# Design review: a nanobody against the tRNA-binding domain of methionine–tRNA ligase

The target is the tRNA-binding domain of Staphylococcus aureus methionine–tRNA ligase, the enzyme that attaches methionine to its tRNA. The site is largely a surface of strands, with adjoining loops and a helix, where acidic side chains mix with polar and hydrophobic ones.

Target sequence: DFDKVEIKAATIIDAEHVKKSDKLLKIQVDLDSEQRQIVSGIAKFYTPDDIIGKKVAVVTNLKPAKLMGQKSEGMILSAEKDGVLTLVSLPSAIPNGAVIK

Starting nanobody (VHH) sequence: QVQLQESGGGLVQPGGSLRLSCAASGFTSSDRYESWVRQAPGEGREWVSSIRVSSGKTYYADSVKGRFTIARDNVKNTLYLLMDSLKSDDTAVYYCARTWKGKDKFAISWGQGTQVTVSS

The predicted pose of the binder on its target:
């Protein structure tokens, strides 16, 4: 039985806007043993330049999806209240691939 | 197909300096980030620095800010990391990384790495 969400630390290595979308960024994250593309609806809050190098929490055990023709292999965690959104970030010293419990 | 080769590592005393180089072929470099990451023995990879090729904007991890400088020679298609005021904590294998766009996802190319050892 697997209902558990698997969350790991990852670093954003690359990002760009999704063509013809004002909401989506496509983001390359490094999980140490693998790299993934994640499509995230944070473009109204962050530019690629704002997020390069950030250590973030990534849900890694979701089924892949396509959004606007772009493959997404996970979800970057964020917190949002009252029109303010921020990524859930980690200190830079924690290794990529570290399990978040 | 991208081939990356790092060089310039070595053994250096604390407070010393090194310049790392990463030569590349086969890249189209517009609007991409190029990065240095490092891996100390028994640890995961740690991001060090990135440069956005089109603008020249640079980004640094807090642990290296003020001591390391990332730079790029667009004519030679070569990425550099100038490391000053080196500490023992900087001991690691340093890799360069560049991404290029595939059909529906990114592809990352990594170099083979160059060893930097800071030891008195």
């Amino acid at each position: 039985d697997f209902d558990k969400v698997e969350i790991k630390a990852a670093t954003i290595i690359d990002a760009e806007h999704v063509k013809k979308s004002d909401k989506l960024l496509k983001i390359q994250v490094d999980l140490d043993s693998e790299q993934r593309q994640i499509v995230s609806g944070i473009a109204k809050f962050y530019t690629p330049d704002d997020i390069i190098g950030k250590k973030v929490a990534v849900v890694t055990n979701l089924k892949p999806a396509k959004l606007m023709g772009q493959k997404s292999e996970g979800m970057i965690l964020s917190a949002e209240k009252d029109g303010v959104l921020t990524l859930v970030s980690l200190p830079s010293a924690i290794p990529n691939g570290a399990v978040i419990k | 197909q991208v081939q990356l080769q790092e060089s310039g590592g070595g053994l250096v005393q604390p407070g010393g300096s090194l310049r790392l180089s990463c030569a590349a072929s086969g890249f189209t470099s517009s609007d991409r980030y190029e990065s240095w990451v490092r891996q100390a023995p028994g640890e995961g990879r740690e991001w060090v620095s990135s440069i956005r090729v089109s603008s020249g904007k640079t980004y640094y991890a807090d642990s290296v800010k003020g001591r390391f400088t990332i730079a790029r020679d667009n004519v030679k298609n070569t990425l550099y990391l100038l490391m000053d005021s080196l500490k023992s904590d900087d001991t690691a294998v340093y890799y360069c990384a560049r991404t290029w766009k595939g059909k529906d996802k990114f592809a990352i190319s990594w170099g083979q790495g160059t060893q930097v050892t800071v030891s008195s």

Numbering runs sequentially along each chain rather than following an antibody scheme. All structures and binding outcomes described here are computed predictions, not measurements.

In the starting complex, binder R32 in CDR1 forms salt bridges with target D14 and E16, while binder Y33 lies against target D14, P48 and I52 and hydrogen-bonds to D49. The binder's CDR2 also engages target D49, through R52, K57 and Y59. CDR3 reaches across target D14, Q28, Q37 and K71, and framework residue R45 pairs with target D30 and D32. Each round edits the best binder so far, called the parent, and is compared with it.

## Round 1

Y33R+T99I is strongly disfavored by the calculation. In the parent, binder Y33 spans target D14, I52 and D49, and binder T99 hydrogen-bonds to target D14. Isoleucine lacks the hydroxyl for that bond, but the variant has no reliable pose, so neither edit can be singled out.

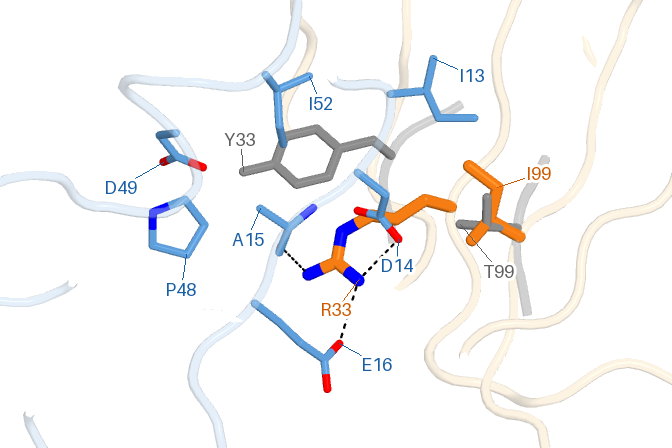
Y33R+T99I near target D14, D49 and I52, with old side chains in gray, new ones in orange and target residues in blue. The close-ups each come from a single predicted structure, whose polar contacts are dashed; the text goes by what most predictions agree on, which may be fewer bonds.

## Round 2

With R32Y+Y33E, predicted affinity decreases sharply. The binder can no longer be placed with confidence. The edits remove the arginine that pairs with target D14 and E16 and introduce a carboxylate at a position facing target D14 and D49, making charge repulsion a plausible cause.

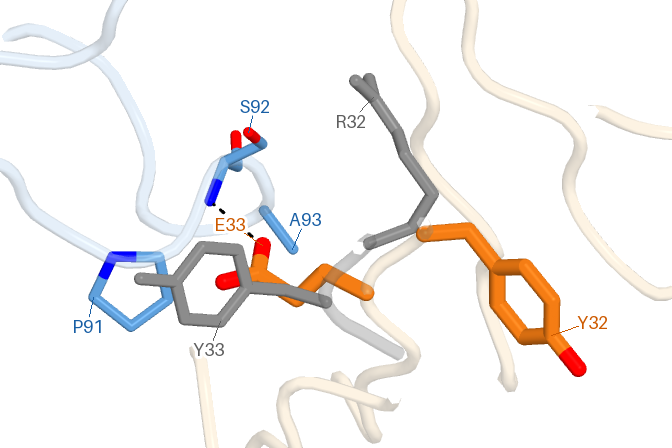
R32Y+Y33E, with the parent laid onto the new pose and target P91, S92 and A93 drawn.

## Round 3

R32K+Y33M+D104T+F106S is computed to be highly unfavorable. It removes the binder's aromatic rings on either side of target D14 and alters binder D104, whose backbone bonds to target Q37 and K71. Disturbing CDR1 and CDR3 together may be too much, although no trustworthy pose emerges to confirm this.

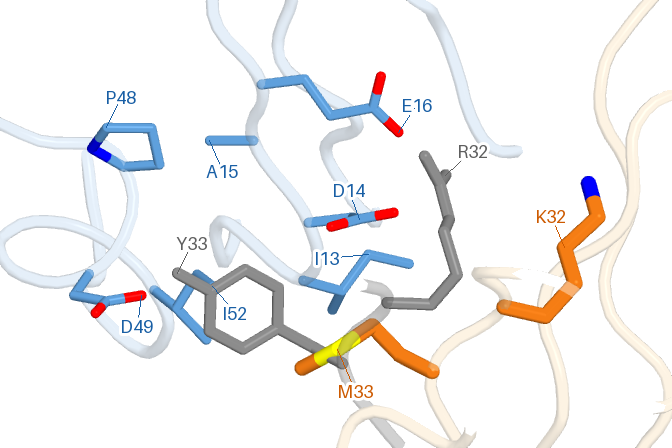
R32K+Y33M beside target D14, E16, D49 and I52.

## Round 4

Predicted affinity decreases with D31E+W100T. Neither position holds a stable target contact before or after. The pose shifts, however, and binder Y33 loses its contact with target P48 and its bond to the backbone of target D49. The effect appears indirect, perhaps because the tryptophan helps shape CDR3.

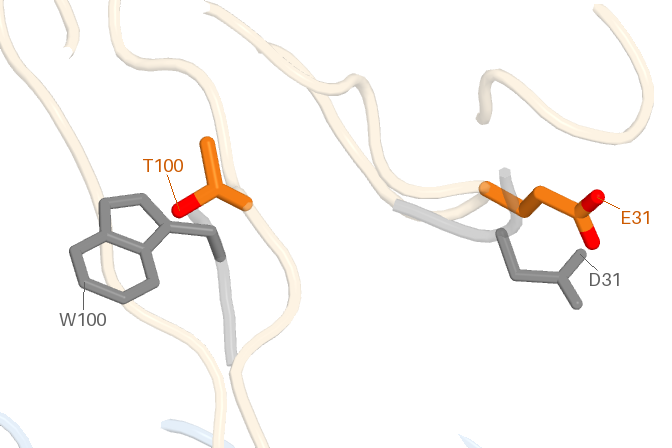
D31E+W100T, with the parent laid onto the new pose and no target residue close enough to draw.

## Round 5

The calculation strongly disfavors T99K+I108R. Long cationic side chains replace a threonine bonded to target D14 and an isoleucine resting on target Q28 and Q35. The resulting pose is uncertain, but it seems that adding positive charge is not sufficient, even on an acidic site.

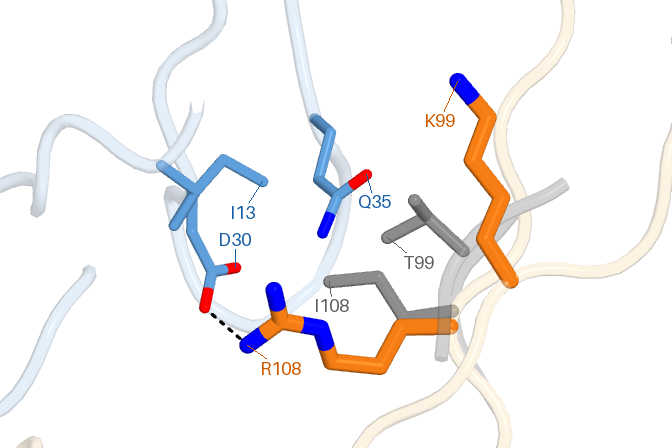
T99K+I108R, with the parent superimposed on the new pose near target I13, D30 and Q35.

## Round 6

D104L+K105Y brings a large decrease in predicted affinity. In the parent, the backbone of binder D104 bonds to target Q37 and K71, and binder K105 leans on target Q37. Swapping charged residues for bulky hydrophobic ones may distort this stretch of loop, though the new pose is too doubtful to tell.

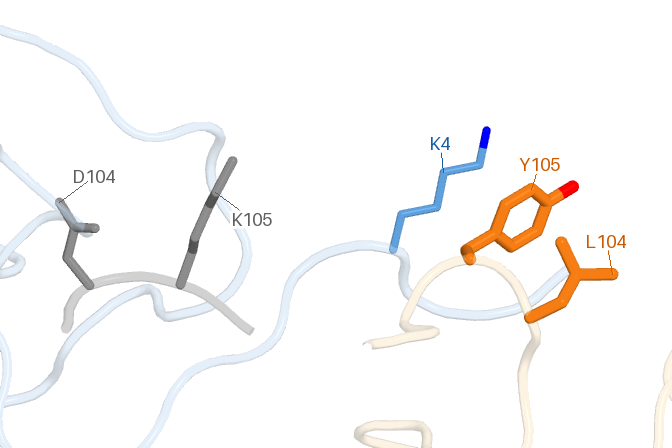
D104L+K105Y, with the parent laid onto the new pose and target K4 drawn.

## Round 7

Y33R+F106A is computed to be unfavorable. Binder R33 forms salt bridges with target D14 and D49, while binder R52 loses its own bridge to D49. Alanine at binder position 106 keeps contact with target Q28 and Q37 but gives up the ring's packing against D14, E16 and K26. These losses may outweigh the new charge pairs.

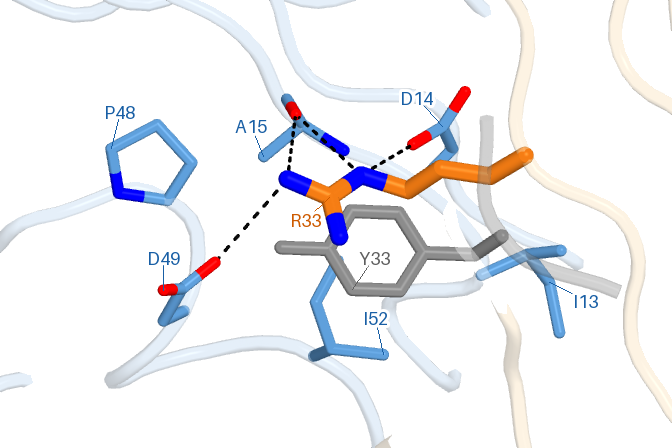
Y33R among target D14, A15, D49 and I52.

## Round 8

S35F+K57N leaves predicted affinity about the same, and the parent stays. Binder F35 settles against target I13, which serine only grazes, while binder N57 exchanges a salt bridge to target D49 for a hydrogen bond. Added packing and a weaker polar contact may cancel out.

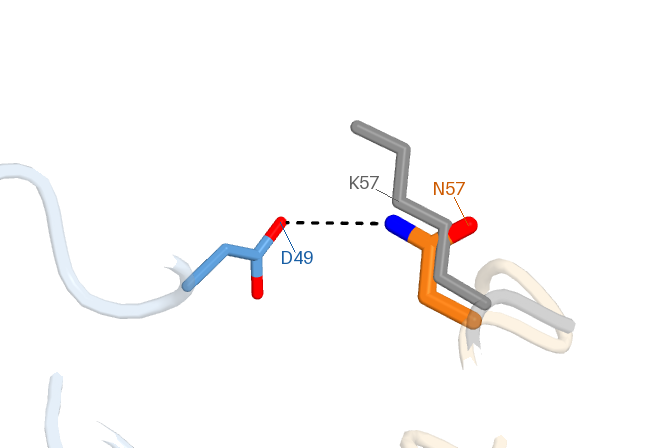
K57N beside target D49.

## Round 9

Y33W+I108L is computed to be roughly neutral and is not kept. Binder W33 covers target D14, A15, P48, D49 and I52, and binder L108 extends to target I13. Elsewhere, binder F106 leaves target Q28 and binder D31 approaches the like-charged target E16, which may offset the broader packing.

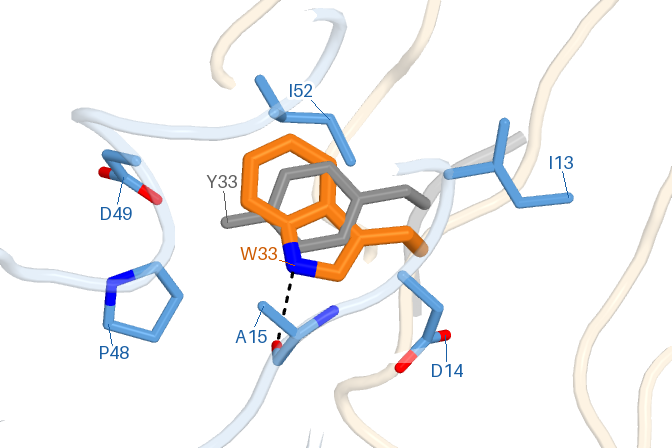
Y33W with target D14, A15, P48, D49 and I52.

## Round 10

Predicted affinity decreases steeply with Y33D+F106E. In the parent, both rings lie against target D14, with binder Y33 also meeting target D49 and binder F106 meeting target E16. Carboxylates here would be expected to lose packing and repel those acids, consistent with the lack of any dependable pose.

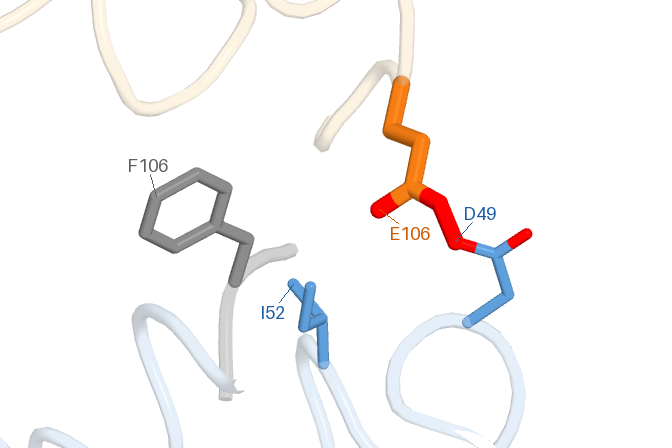
F106E, with the parent superimposed on the new pose and target D49 and I52 drawn.

## Round 11

Y33R+S50N is slightly favored by the calculation and becomes the parent. Binder R33 keeps the tyrosine's packing against target D14 and I52 and adds salt bridges to D14 and D49. Binder N50 only brushes target I13 and I52. Binder W47 gains contact with target I13 and a hydrogen bond to D30, while binder Y59 lets go of target D49.

Arginine plausibly suits a position between acids. Given rounds 1 and 7, though, its value appears to depend on the accompanying edits.

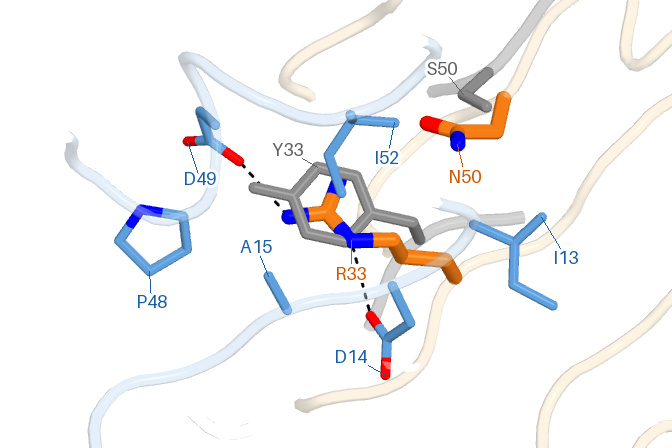
Y33R+S50N near target I13, D14, D49 and I52.

## Round 12

R52K+G102T makes little difference to predicted affinity and is not carried forward. Binder K52 lacks the arginine's salt bridge to target D49, and position 102 has no lasting target contact either way. The pose shifts and binder R45 loses bonds to target D30 and D32. The contacts do not explain why these losses cost so little.

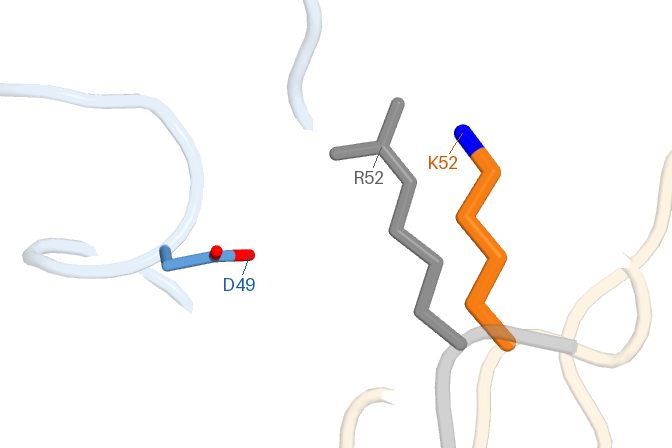
R52K beside target D49.

## Round 13

The calculation is essentially indifferent to K57S+F106S, so the parent stands. Binder S57 gives up the salt bridge to target D49. Binder S106 loses the ring's contacts with target I13 and D14 but still meets Q28, and its backbone bonds to Q37. A new salt bridge from binder K105 to target E73 may help compensate.

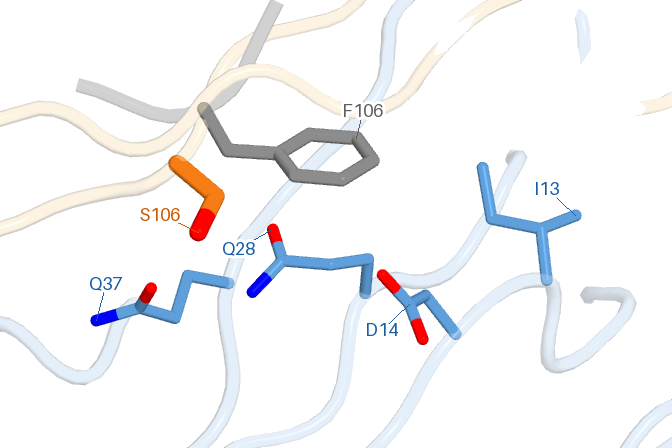
F106S with target I13, D14, Q28 and Q37.

## Round 14

With R33M+F106I, predicted affinity is about level, and the edits are dropped. Binder M33 cannot keep the salt bridges to target D14 and D49, while binder I106 retains packing against target I13 and Q28. In the shifted pose, binder R52 pairs with target D14, suggesting that another cation can stand in for R33.

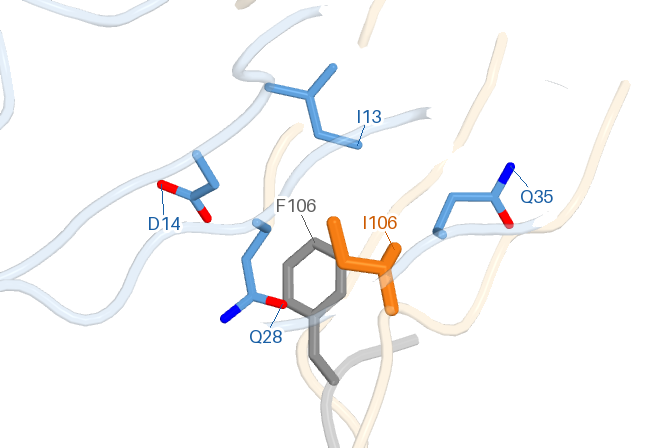
F106I with target I13, D14, Q28 and Q35.

## Round 15

N50L+F106N is strongly disfavored by the calculation. Leucine replaces a residue at the fringe of target I13 and I52, and asparagine replaces the ring lying on target I13, D14 and Q28. No convincing pose results. Since serine at binder position 106 is tolerated in round 13, loss of the ring alone is an incomplete explanation.

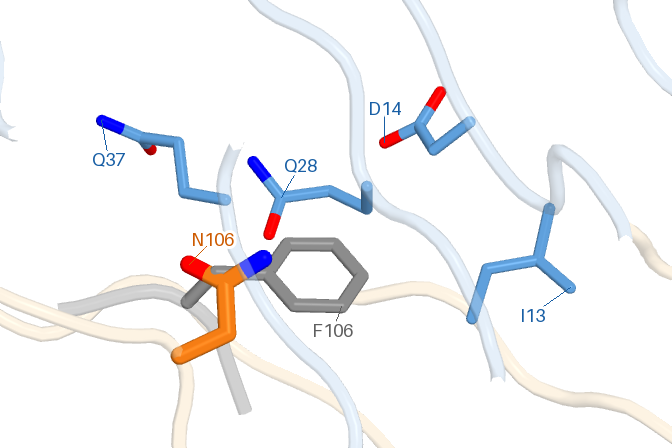
F106N near target I13, D14, Q28 and Q37.

## Round 16

For R52K+T99I+W100T+A107T, predicted affinity decreases. Binder I99 gains packing against target I13 and D14, but binder K52 loses the bridge to target D49. Positions 100 and 107 have no persistent target contact before or after. W100T also appears in round 4, which hints at a structural role for the tryptophan without isolating it.

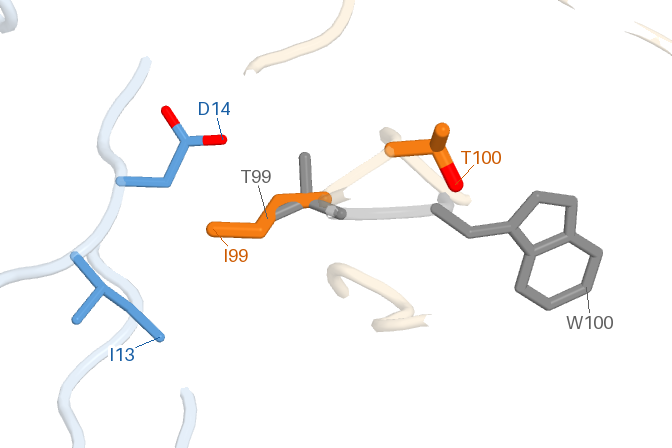
T99I+W100T with target I13 and D14.

## Round 17

D31N+R52W is computed to be very unfavorable. The first edit removes a negative charge near target E16, while the second replaces a salt-bridge partner of target D49 with a large ring. That bridge is dispensable in round 12, so tryptophan's bulk is a likelier culprit, but the pose is too uncertain to show a clash.

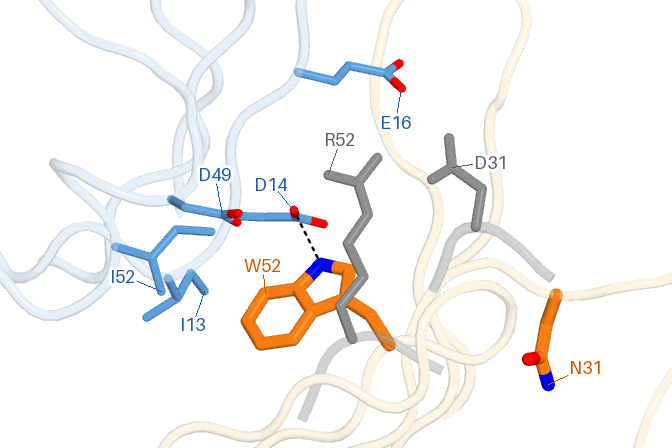
D31N+R52W near target D14, E16, D49 and I52.

## Round 18

Predicted affinity increases with E34R+R52K+T99I+G102T, and this design becomes the parent. Binder I99 rests against target I13 and D14, where the parent's threonine makes no stable contact, and binder K52 keeps the bridge to target D49. As the pose shifts, binder R32 gains a salt bridge to target D14 and a bond to the backbone of A15, and binder D31 moves clear of target E16.

Binder positions 34 and 102 make no sustained target contact before or after. The only additions relative to the round 12 variant are E34R+T99I, which points to one or both of them. Isoleucine offers a hydrophobic match for target I13, and the charge reversal may suit the acidic site from a distance.

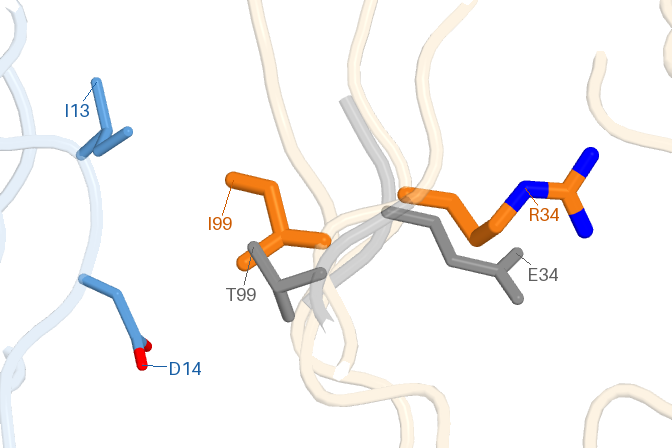
E34R+T99I with target I13 and D14.

## Round 19

R32N+K57L is favored by the calculation and is kept. Binder N32 gives up the arginine's contacts with target D14, A15 and E16, while binder L57 lies against target D49 much as the lysine does. The pose shifts, and binder K52 loses its bridge to target D49.

Binder K101 moves away from the like-charged target K26, pairs with D14 and rests on Q28, and the backbone of binder K103 bonds to target Q70. The gain may come from CDR3 taking over the acidic patch that R32 vacates, although the edits are not tested separately.

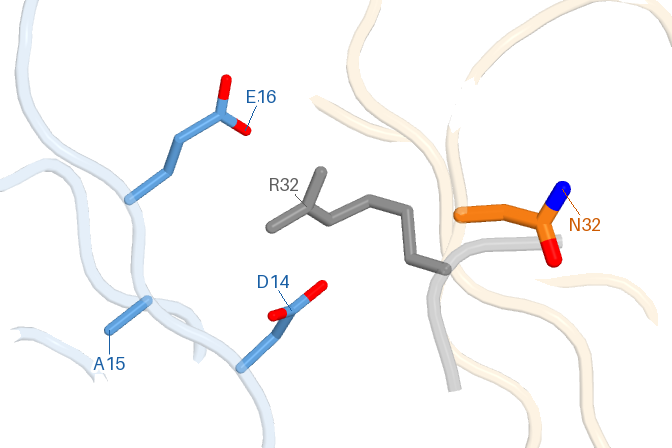
R32N beside target D14, A15 and E16.

## The resulting design

The round 19 design is the best overall and is computed to be far more favorable than the start, with a confidently predicted interface. It carries R32N+Y33R+E34R+S50N+R52K+K57L+T99I+G102T, accumulated in rounds 11, 18 and 19.

Final sequence: QVQLQESGGGLVQPGGSLRLSCAASGFTSSDNRRSWVRQAPGEGREWVSNIKVSSGLTYYADSVKGRFTIARDNVKNTLYLLMDSLKSDDTAVYYCARIWKTKDKFAISWGQGTQVTVSS

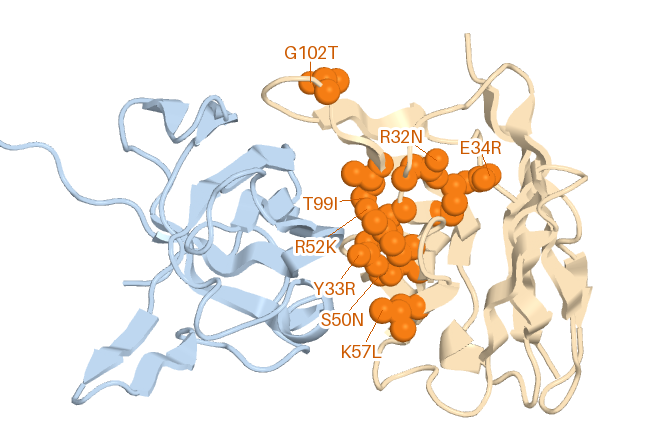
The whole final complex, with the target in pale blue, the binder in pale orange and side chains that differ from the start as orange spheres.

## What this target wants from a binder

The predictions favor well-placed positive charge at target D14 and E16, with hydrophobic packing alongside. Binder R33 pairs with target D14, and binder K101 pairs with both acids, though other positions supply the charge in other poses. Binder I99 and W47 cover target I13, binder Y59 covers target I52 and G53, and binder L57 meets target D49 without needing a charge. The framework participates too, with binder R45 bonding to target D30 and the backbone of D32.

The favored CDR3 makes backbone hydrogen bonds from K103 and D104 to target Q70, K71 and Q37, and binder D104 also pairs with target K66. Hydrophobic binder residues F106 and I108 lie along the target strand at Q35, although isoleucine or serine at 106 is tolerated in some combinations.

The predictions argue against acids at binder positions 33 and 106, the cationic pair T99K+I108R, N50L+F106N, tryptophan at 52, and replacing W100 or D104. Each warning rests on combined edits, and context matters: Y33R+T99I is strongly disfavored by the calculation in the starting nanobody, yet both edits belong to the design it favors most.